# Fitting an antibody to the strand edge of a PepSY domain

An exposed β-strand poses a mixed chemical problem. Its backbone offers hydrogen bonds that demand precise alignment, while its side chains set greasy patches right beside polar and charged groups. The antibody Fv followed here faced such a site, flanked by helices and loops, on a PepSY domain-containing protein from Cohaesibacter. All structures and binding effects were computed, and none has been tested by experiment.

Target sequence: MKLRTNIYALCALVFLMDFFAYQTNSALAADCLSSQETRQAIEAGKAKHLSAIKAAAGKVVRGDVINVKLCQGEAGLVYQLVTLSRQGAVSRLSLDARSGKLLSKGGR

Starting antibody: VH: QVQLVQSGAEVKKPGASVKVSCKASGYNIDSNSIHWVRQAPGQGLEWMGYILSAFDTRKYNEKFKGKATMTSDTSASTAYMELSSLRSDDTAVYYCARNRWGGGLQLEYWGQGTTVTVSS VL: DIVMTQSPSTLSASVGDRVTITCKASQSISNLLAWYQQKPGKAPKLLISDASTLQSGVPSRFSGSGSGTEFTLTISSLQPDDFATYFCQQYKLLPLTFGQGTKLEIK

Predicted structure:
């Protein structure tokens, strides 16, 4: 915010190499969205709101969510969540970002 | 590179309040819980609580309920902890720390710490 | 609250020594224990997760073992960089709790 207000114009022109490297990292695997990209995906209807995803996760497993991210999956965006139960059990959930349907549930 | 950078040292009088900031970079601050841990001079580490910004979830150690208030500003990638009604025994270094992705509540990345000194 | 008790509080050792620090939990925490290293004026650094799993970049001379209520951190051949304070931390139940620390000093 206060550093350099012209940073984006410079990034578009001078940091094309850095931008391409950043995009290359994004293309290497199932990349996860930034906070801004997540908001944009929700606004575009490609992902449910976080409140709806928290509710969907709660129907699958009891516990506190300690991690959450929105990532590109093979068939569209996927929410990935990690929950911690009161007994210390860790569950890893993947939910279809558009529908909220459970795609996978793991533990460890 | 994941980094947590905290605000600078504070000197306060008893009864005042202080708000410590923790700016996150290199990841989405919404994705991991941010924990606050204090260390009084010459003492061990004491967990104060965590916030998960994505869901506005806050969990406090009961010892610090009413003393500490954790908030966040995701647009600024910053978590905050406010301490109210400061006493001399609130003098400590206050750390923010981020939990490990997928591994439970071990604290993988730590801020540099913020020294809060409360003296009359 | 789960009380974590470390021993010894202070340990004097020489470079090349094998050292062992213990951590005891007041109730079973399975393997949900982390070890941290802290140097003066610095934040703690995560060394070991899940009682025995080394974090990336941590030298192999560090090892952890134990489950349930008793855990150990071992440094097989002490190096000058290893003189620091070590903390265990349980993460089975909230509130998260730490041991009181073990200061490892040069002899």
């Amino acid at each position: 915010m206060k550093l350099r207000t012209n940073i984006y114009a410079l990034c578009a022109l001078v940091f094309l190499m850095d931008f391409f490297a950043y995009q290359t990292n994004s293309a290497l695997a199932a990349d996860c969205l930034s906070s801004q990209e997540t908001r944009q995906a929700i606004e575009a209807g490609k992902a449910k709101h976080l409140s709806a995803i928290k509710a969907a996760a709660g129907k699958v497993v009891r516990g506190d969510v300690i991690n959450v991210k929105l990532c590109q999956g093979e068939a569209g965006l996927v929410y990935q969540l990690v929950t911690l139960s009161r007994q210390g059990a860790v569950s890893r959930l993947s939910l279809d970002a558009r529908s909220g349907k459970l795609l996978s549930k793991g533990g460890r | 590179q994941v980094q947590l950078v905290q605000s600078g040292a504070e000197v306060k009088k008893p009864g005042a309040s202080v708000k410590v900031s923790c700016k996150a970079s290199g990841y989405n601050i919404d994705s991991n819980s941010i924990h606050w841990v204090r260390q009084a001079p010459g003492q061990g580490l004491e967990w104060m609580g965590y916030i998960l910004s994505a869901f506005d979830t806050r969990k406090y150690n009961e010892k610090f309920k009413g003393k500490a208030t954790m908030t966040s500003d995701t647009s600024a990638s910053t978590a905050y902890m406010e301490l109210s009604s400061l006493r001399s025994d609130d003098t400590a270094v206050y750390y923010c720390a981020r939990n490990r992705w997928g591994g439970g509540l071990q604290l993988e990345y730590w801020g540099q710490g913020t020294t809060v000194t409360v003296s009359s | 609250d789960i009380v974590m008790t470390q021993s010894p509080s202070t340990l004097s050792a020489s470079v090349g020594d094998r050292v062992t620090i213990t951590c005891k939990a007041s109730q079973s925490i399975s393997n949900l224990l982390a070890w941290y290293q802290q140097k003066p004026g610095k934040a703690p650094k995560l060394l070991i997760s899940d009682a025995s799993t080394l974090q990336s970049g941590v030298p192999s001379r560090f090892s952890g073992s134990g489950s349930g209520t008793e855990f150990t951190l071992t440094i097989s051949s002490l190096q000058p960089d290893d003189f620091a304070t070590y903390f265990c931390q349980q993460y089975k139940l909230l509130p998260l709790t730490f041991g009181q620390g073990t200061k490892l000093e040069i002899k």

Numbering runs sequentially along each chain, not by an antibody scheme. Antibody residues carry the label VH or VL, and unlabelled residues belong to the target.

In the starting model, VH S31 and VH S33 in CDR-H1 made backbone hydrogen bonds along the target strand from I66 to V68. VH F55 in CDR-H2 lay between that strand and a helix, while VH W101 in CDR-H3 stretched across the sheet. Each variant was built on, and compared with, the best design up to that point, called the baseline.

## VH N28→Y

Predicted affinity was lower with VH N28→Y. The asparagine in CDR-H1 had rested against S35, at the start of a target helix, whereas the tyrosine lay against S34. Elsewhere, VH S33 gained a hydrogen bond to the I66 backbone and VH G102 lost its bond to N67, suggesting that the larger ring shifted how the loops sat.

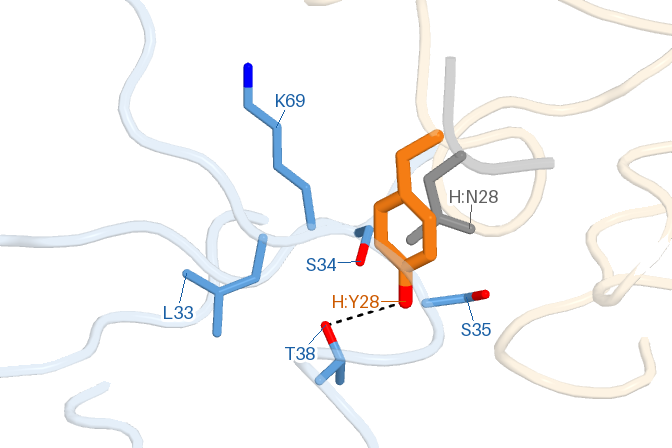
VH N28→Y, with the old side chain in gray, the new one in orange, and target residues including S34 and S35 in blue. These views use one predicted model apiece and draw its polar contacts as dashes; the discussion ignores those that don't recur across predictions.

## VH N28→M + VH F55→M

The pair VH N28→M + VH F55→M was predicted to bind worse. VH M28 kept the contact with S35. VH M55 still reached K54, V65 and V68, but no longer L50 or L81, and the backbone bonds from VH S31 and VH G102 to N67 disappeared. A flexible methionine may fill this hydrophobic patch less well than a broad ring, although neither mutation was tried alone.

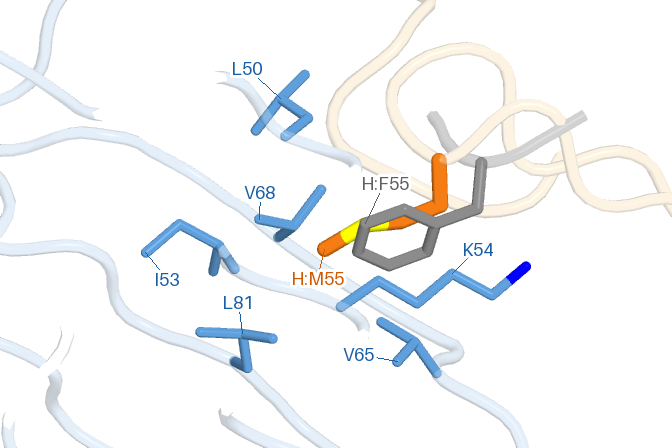
VH F55→M among target residues L50, K54, V65, V68 and L81.

## VH L52→Y

VH L52→Y produced a large predicted loss. The leucine in CDR-H2 had nestled against V65 and I66. With tyrosine, the complex could not be modelled reliably, so there were no new contacts to interpret. Plausibly, the long, rigid side chain needed more room than the strand allowed.

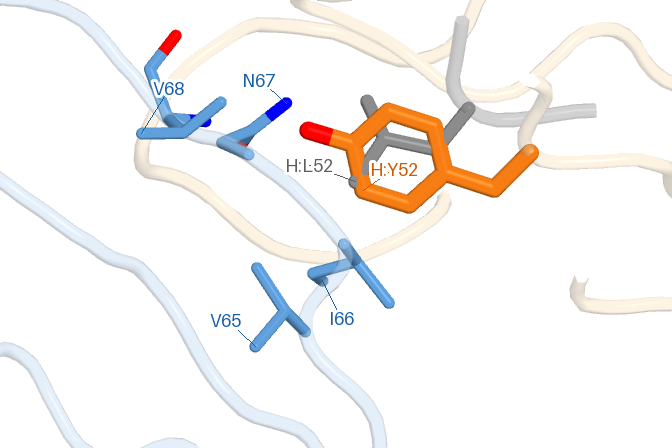
VH L52→Y beside the target strand from V65 to V68.

## VH S31→Y + VH W101→V

Combining VH S31→Y + VH W101→V was predicted to be strongly deleterious. The serine's backbone had bonded to N67 and V68, and the tryptophan had covered N67, V68, K69, Q80 and V82. No trustworthy binding arrangement emerged for the variant. Tyrosine may have crowded the strand, and valine cannot span the surface that an indole does, but their effects could not be separated.

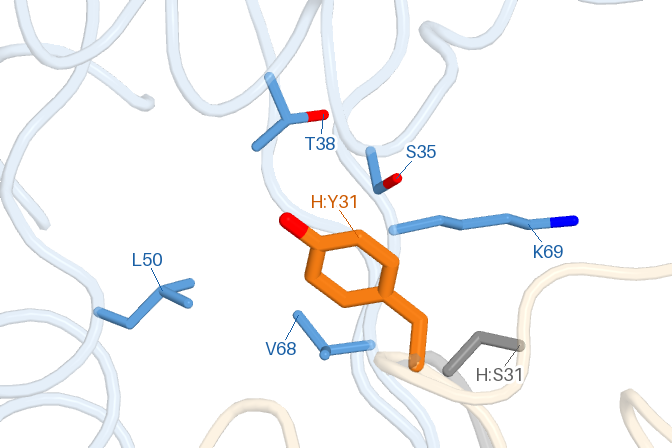
VH S31→Y near target residues S35, T38, L50, V68 and K69.

## VH N99→E

With VH N99→E, predicted affinity was far lower. This CDR-H3 asparagine had made a hydrogen bond to N67, and the glutamate variant could not be placed on the target with confidence. An amide both donates and accepts hydrogen bonds. Glutamate only accepts them, reaches farther and carries a charge that is costly to bury, any of which could explain the result.

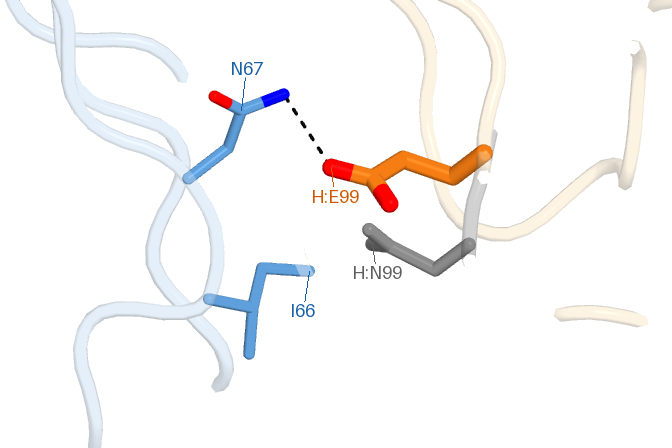
VH N99→E next to target residues I66 and N67.

## VH L105→D

The VH L105→D variant was far inferior by the score. Leucine at this CDR-H3 position had pressed against I66 and L84, which the aspartate only grazed. The likely cost was twofold: hydrophobic contact was lost, and a carboxylate arrived beside side chains that could offer it no hydrogen bonds.

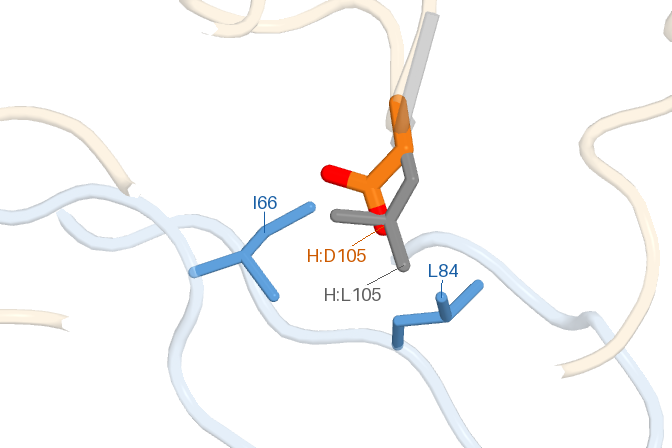
VH L105→D facing target residues I66 and L84.

## VH N32→Y

VH N32→Y gave a predicted gain and was carried into the baseline. Both asparagine and tyrosine made only marginal contact with I66 and N67, so direct contacts did not explain it. Next door, however, VH S31 gained a hydrogen bond to the V68 backbone. The ring may have helped indirectly, by settling CDR-H1 against the strand.

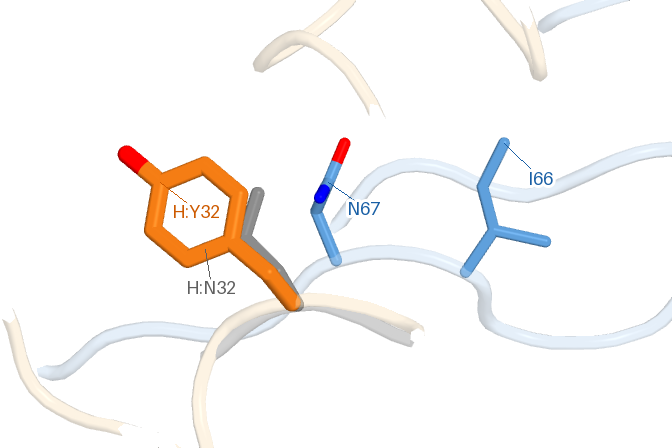
VH N32→Y near target residues I66 and N67.

## VH L52→F + VH G104→I

The variant VH L52→F + VH G104→I was predicted to bind much worse than the new baseline. Phenylalanine extended the leucine's contacts to N67 and V68. In CDR-H3, isoleucine leaned on I66, V90 and R108, where glycine had hardly met the target. Meanwhile, VH D30 lost its hydrogen bond to S35 and VH F55 lost contact with V68. Added bulk at either position may have displaced the surrounding loops, a reminder that more contact need not mean a better fit.

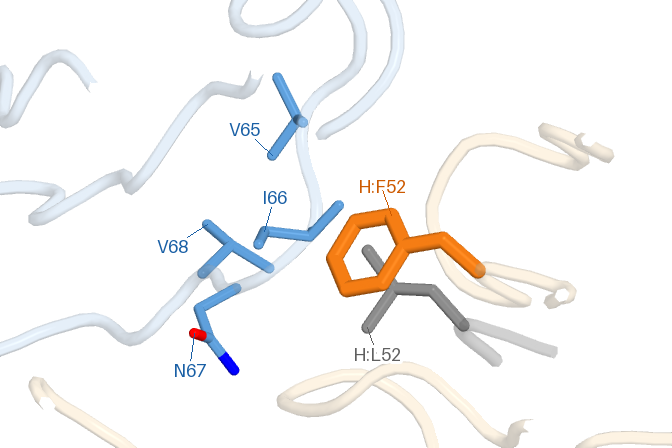
VH L52→F alongside target residues V65, I66, N67 and V68.

## VH L105→M

VH L105→M was predicted to be deleterious. Methionine met I66 and L84 as leucine had, and VL K92 gained contact with Q87, so the contacts offered no clear cause. Leucine's branched shape may suit this patch better, and it has less flexibility to give up on binding.

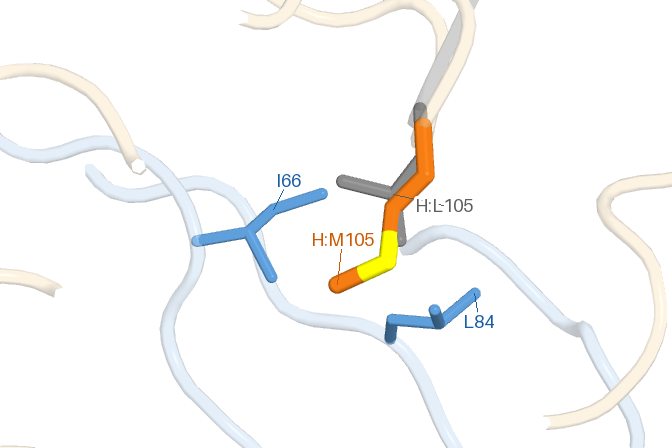
VH L105→M against target residues I66 and L84.

## VH Q106→A

The mutation VH Q106→A lowered predicted affinity. Neither side chain made lasting contact with the target, which left the result unexplained at the interface. The glutamine might support the shape of CDR-H3 or its fit against VL.

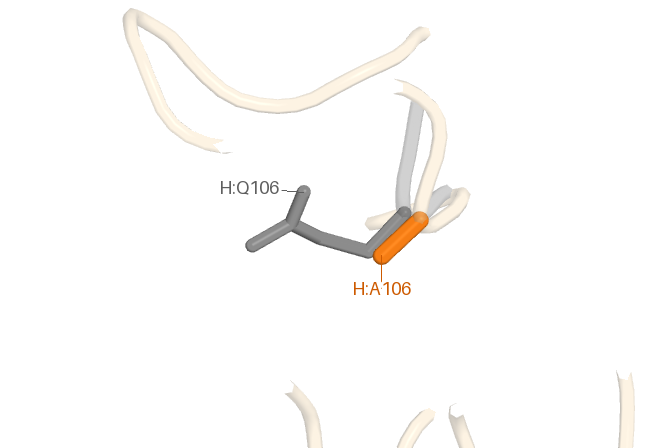
VH Q106→A, with no target residue close enough to be drawn.

## VH L52→I + VH R100→K

Together, VH L52→I + VH R100→K were predicted to be neutral, and the baseline stayed as it was. Isoleucine kept the contact with I66 but gave up V65, while lysine in CDR-H3 merely brushed N67, like the arginine before it. VH Y50 gained a hydrogen bond to D64 as VH D30 lost one to S35 and VH K59 eased away from D64. These conservative mutations seem to have traded interactions of similar worth.

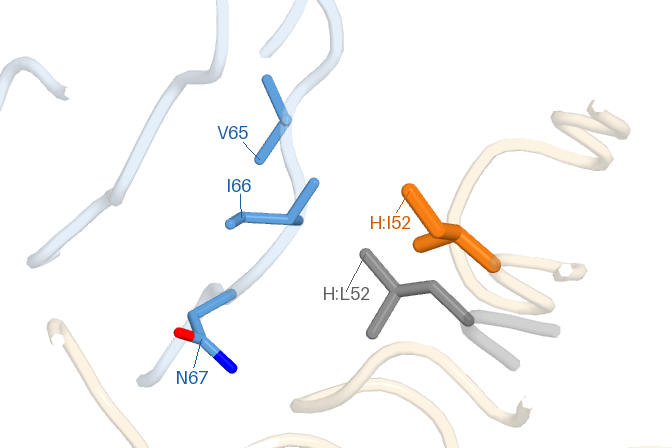
VH L52→I beside target residues V65, I66 and N67.

## VH A54→M + VH G103→S

Predicted affinity was higher with VH A54→M + VH G103→S, and both mutations joined the baseline. The CDR-H2 alanine had scarcely reached L50 and V68. Methionine settled against both, and neighbouring VH F55 gained contact with I53. In CDR-H3, the glycine had only skimmed R92, whereas the serine bonded to R108 through its backbone. Fuller hydrophobic packing, a better-placed loop, or both could account for the gain.

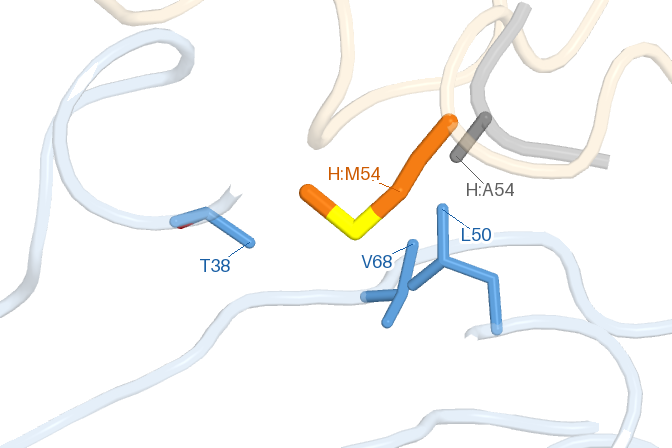
VH A54→M near target residues T38, L50 and V68.

## VH K59→H

VH K59→H left predicted affinity about the same and was not kept. The CDR-H2 lysine had formed a salt bridge with D64. Histidine made a hydrogen bond to that aspartate instead, and VH Y50 also bonded to it. Apparently, hydrogen bonds could stand in for the charge pair here.

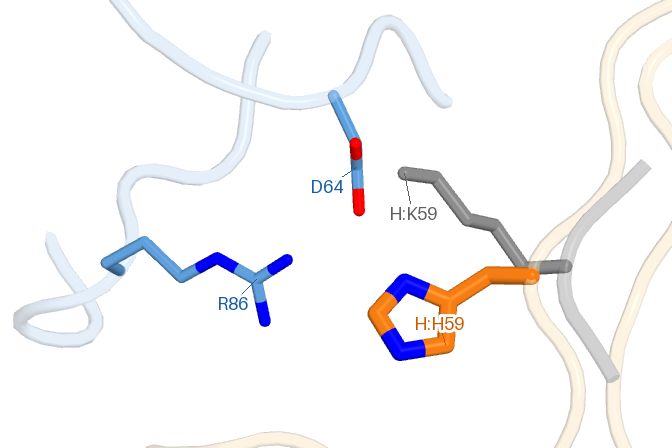
VH K59→H with target residues D64 and R86.

## VL L93→S

By the score, VL L93→S was roughly level with the baseline, which remained unchanged. The CDR-L3 leucine had rested on Q87, while serine made only glancing contact with R86. VL K92 gained a backbone-to-backbone hydrogen bond with G88. Either that bond compensated, or the leucine had contributed little against this polar loop.

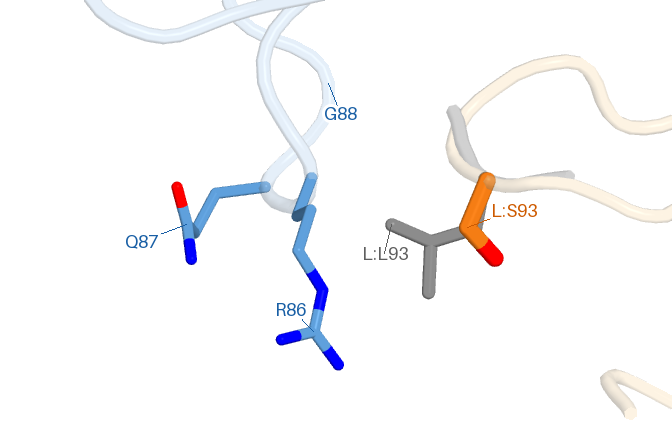
VL L93→S beside target residues R86, Q87 and G88.

## VH M54→G

VH M54→G brought a predicted loss, so the methionine stayed. Glycine lost the contact with V68 and retained only a trace of that with L50. The neighbours loosened too: VH L52 parted from V68, and VH F55 from I53 and L81. This suggested that methionine supported a whole hydrophobic cluster. Glycine is smaller and more flexible than the original alanine, however, so the variant did not settle which mutation drove the earlier paired gain.

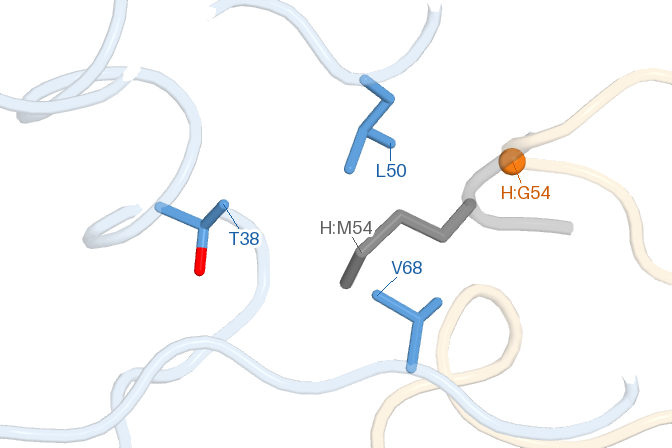
VH M54→G near target residues T38, L50 and V68.

## VH L52→D

The antibody carrying VH L52→D was predicted to bind far worse. In this baseline the leucine lay against V65, I66 and V68, but aspartate kept only a faint contact with V65. VH F55 also drew away from I53 and L81. Aspartate branches much as leucine does, so its charge, set among hydrophobic residues, was the more likely problem.

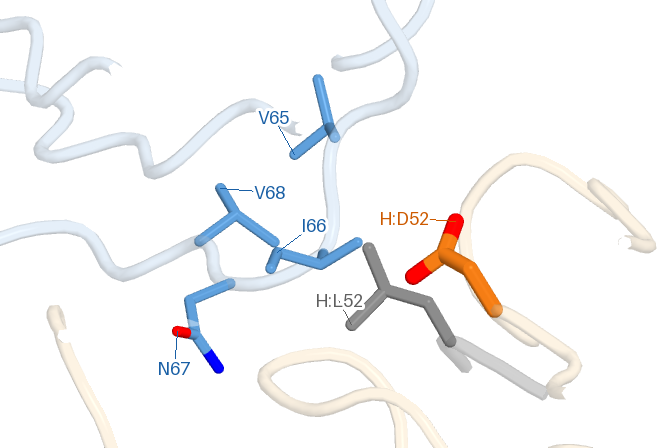
VH L52→D along the target strand from V65 to V68.

## VH G104→R

A large predicted loss followed VH G104→R. Glycine had sat just within reach of I66, V90 and R108. Arginine lay against V90 and made hydrogen bonds to the backbones of G88 and R108, while VL L32 lost its contact with R108. A positive charge near R108 may have been unwelcome. Since the variant with isoleucine here also fared badly, albeit alongside another mutation, limited room or a need for glycine's backbone freedom was a simpler inference.

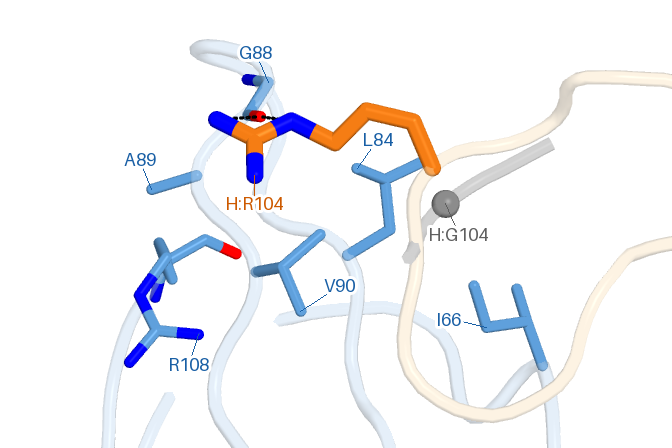
VH G104→R among target residues I66, L84, G88, V90 and R108.

## VH S33→T

VH S33→T was predicted to be beneficial and entered the baseline. Threonine preserved the serine's backbone-to-backbone hydrogen bond with I66 and added packing against the same residue. Its extra methyl group probably supplied hydrophobic contact, and β-branched residues also tend to favor the extended shape used in strand pairing.

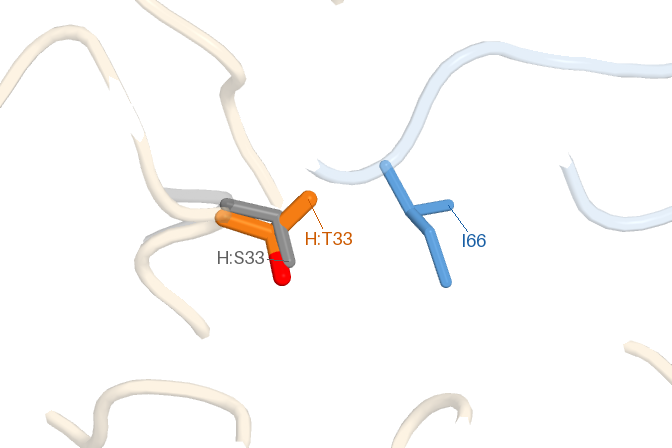
VH S33→T next to target residue I66.

## The final design: VH N32→Y + VH S33→T + VH A54→M + VH G103→S

The best design overall: VH: QVQLVQSGAEVKKPGASVKVSCKASGYNIDSYTIHWVRQAPGQGLEWMGYILSMFDTRKYNEKFKGKATMTSDTSASTAYMELSSLRSDDTAVYYCARNRWGSGLQLEYWGQGTTVTVSS VL: DIVMTQSPSTLSASVGDRVTITCKASQSISNLLAWYQQKPGKAPKLLISDASTLQSGVPSRFSGSGSGTEFTLTISSLQPDDFATYFCQQYKLLPLTFGQGTKLEIK

This antibody was predicted to bind far better than the starting one, and its interface was modelled with confidence. It retained the original backbone pairing, with broader CDR-H2 contact around L50, I53 and V68. At the margins, VH N28 and VH D30 made hydrogen bonds to S35, while R108 met the VH S103 backbone and formed a salt bridge with VL D50.

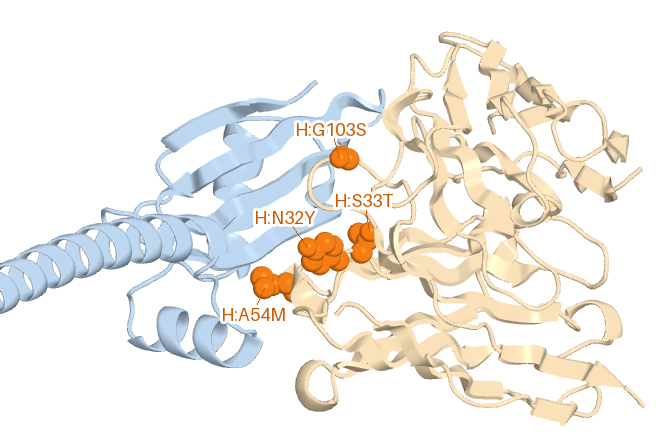
The final complex, with the target in pale blue, the antibody in pale orange, and side chains that differ from the start as orange spheres.

## What this target wants from a binder

The predictions favored a binder that pairs with the backbone from I66 to V68 and satisfies N67 with uncharged partners. VH S31 and VH T33 provided the pairing, with tyrosine preferred over asparagine between them, while the amide of VH N99 and the backbone of VH G102 served N67.

Around that polar centre, they favored hydrophobic side chains matched to the available space: a medium-sized aliphatic residue at VH 52, methionine at VH 54, and leucine at VH 105 against I66 and L84. The broad rings of VH F55 and VH W101 and the serine at VH 103 also looked worth keeping, though that evidence came from paired mutations. VH 59 and VL 93 each tolerated a polar alternative.

The models argued against acidic residues at VH 52, 99 and 105, aromatic rings at VH 52, and bulky replacements for VH G104. They also favored leaving VH N28 and VH Q106 alone, even though the glutamine had no steady contact with the target.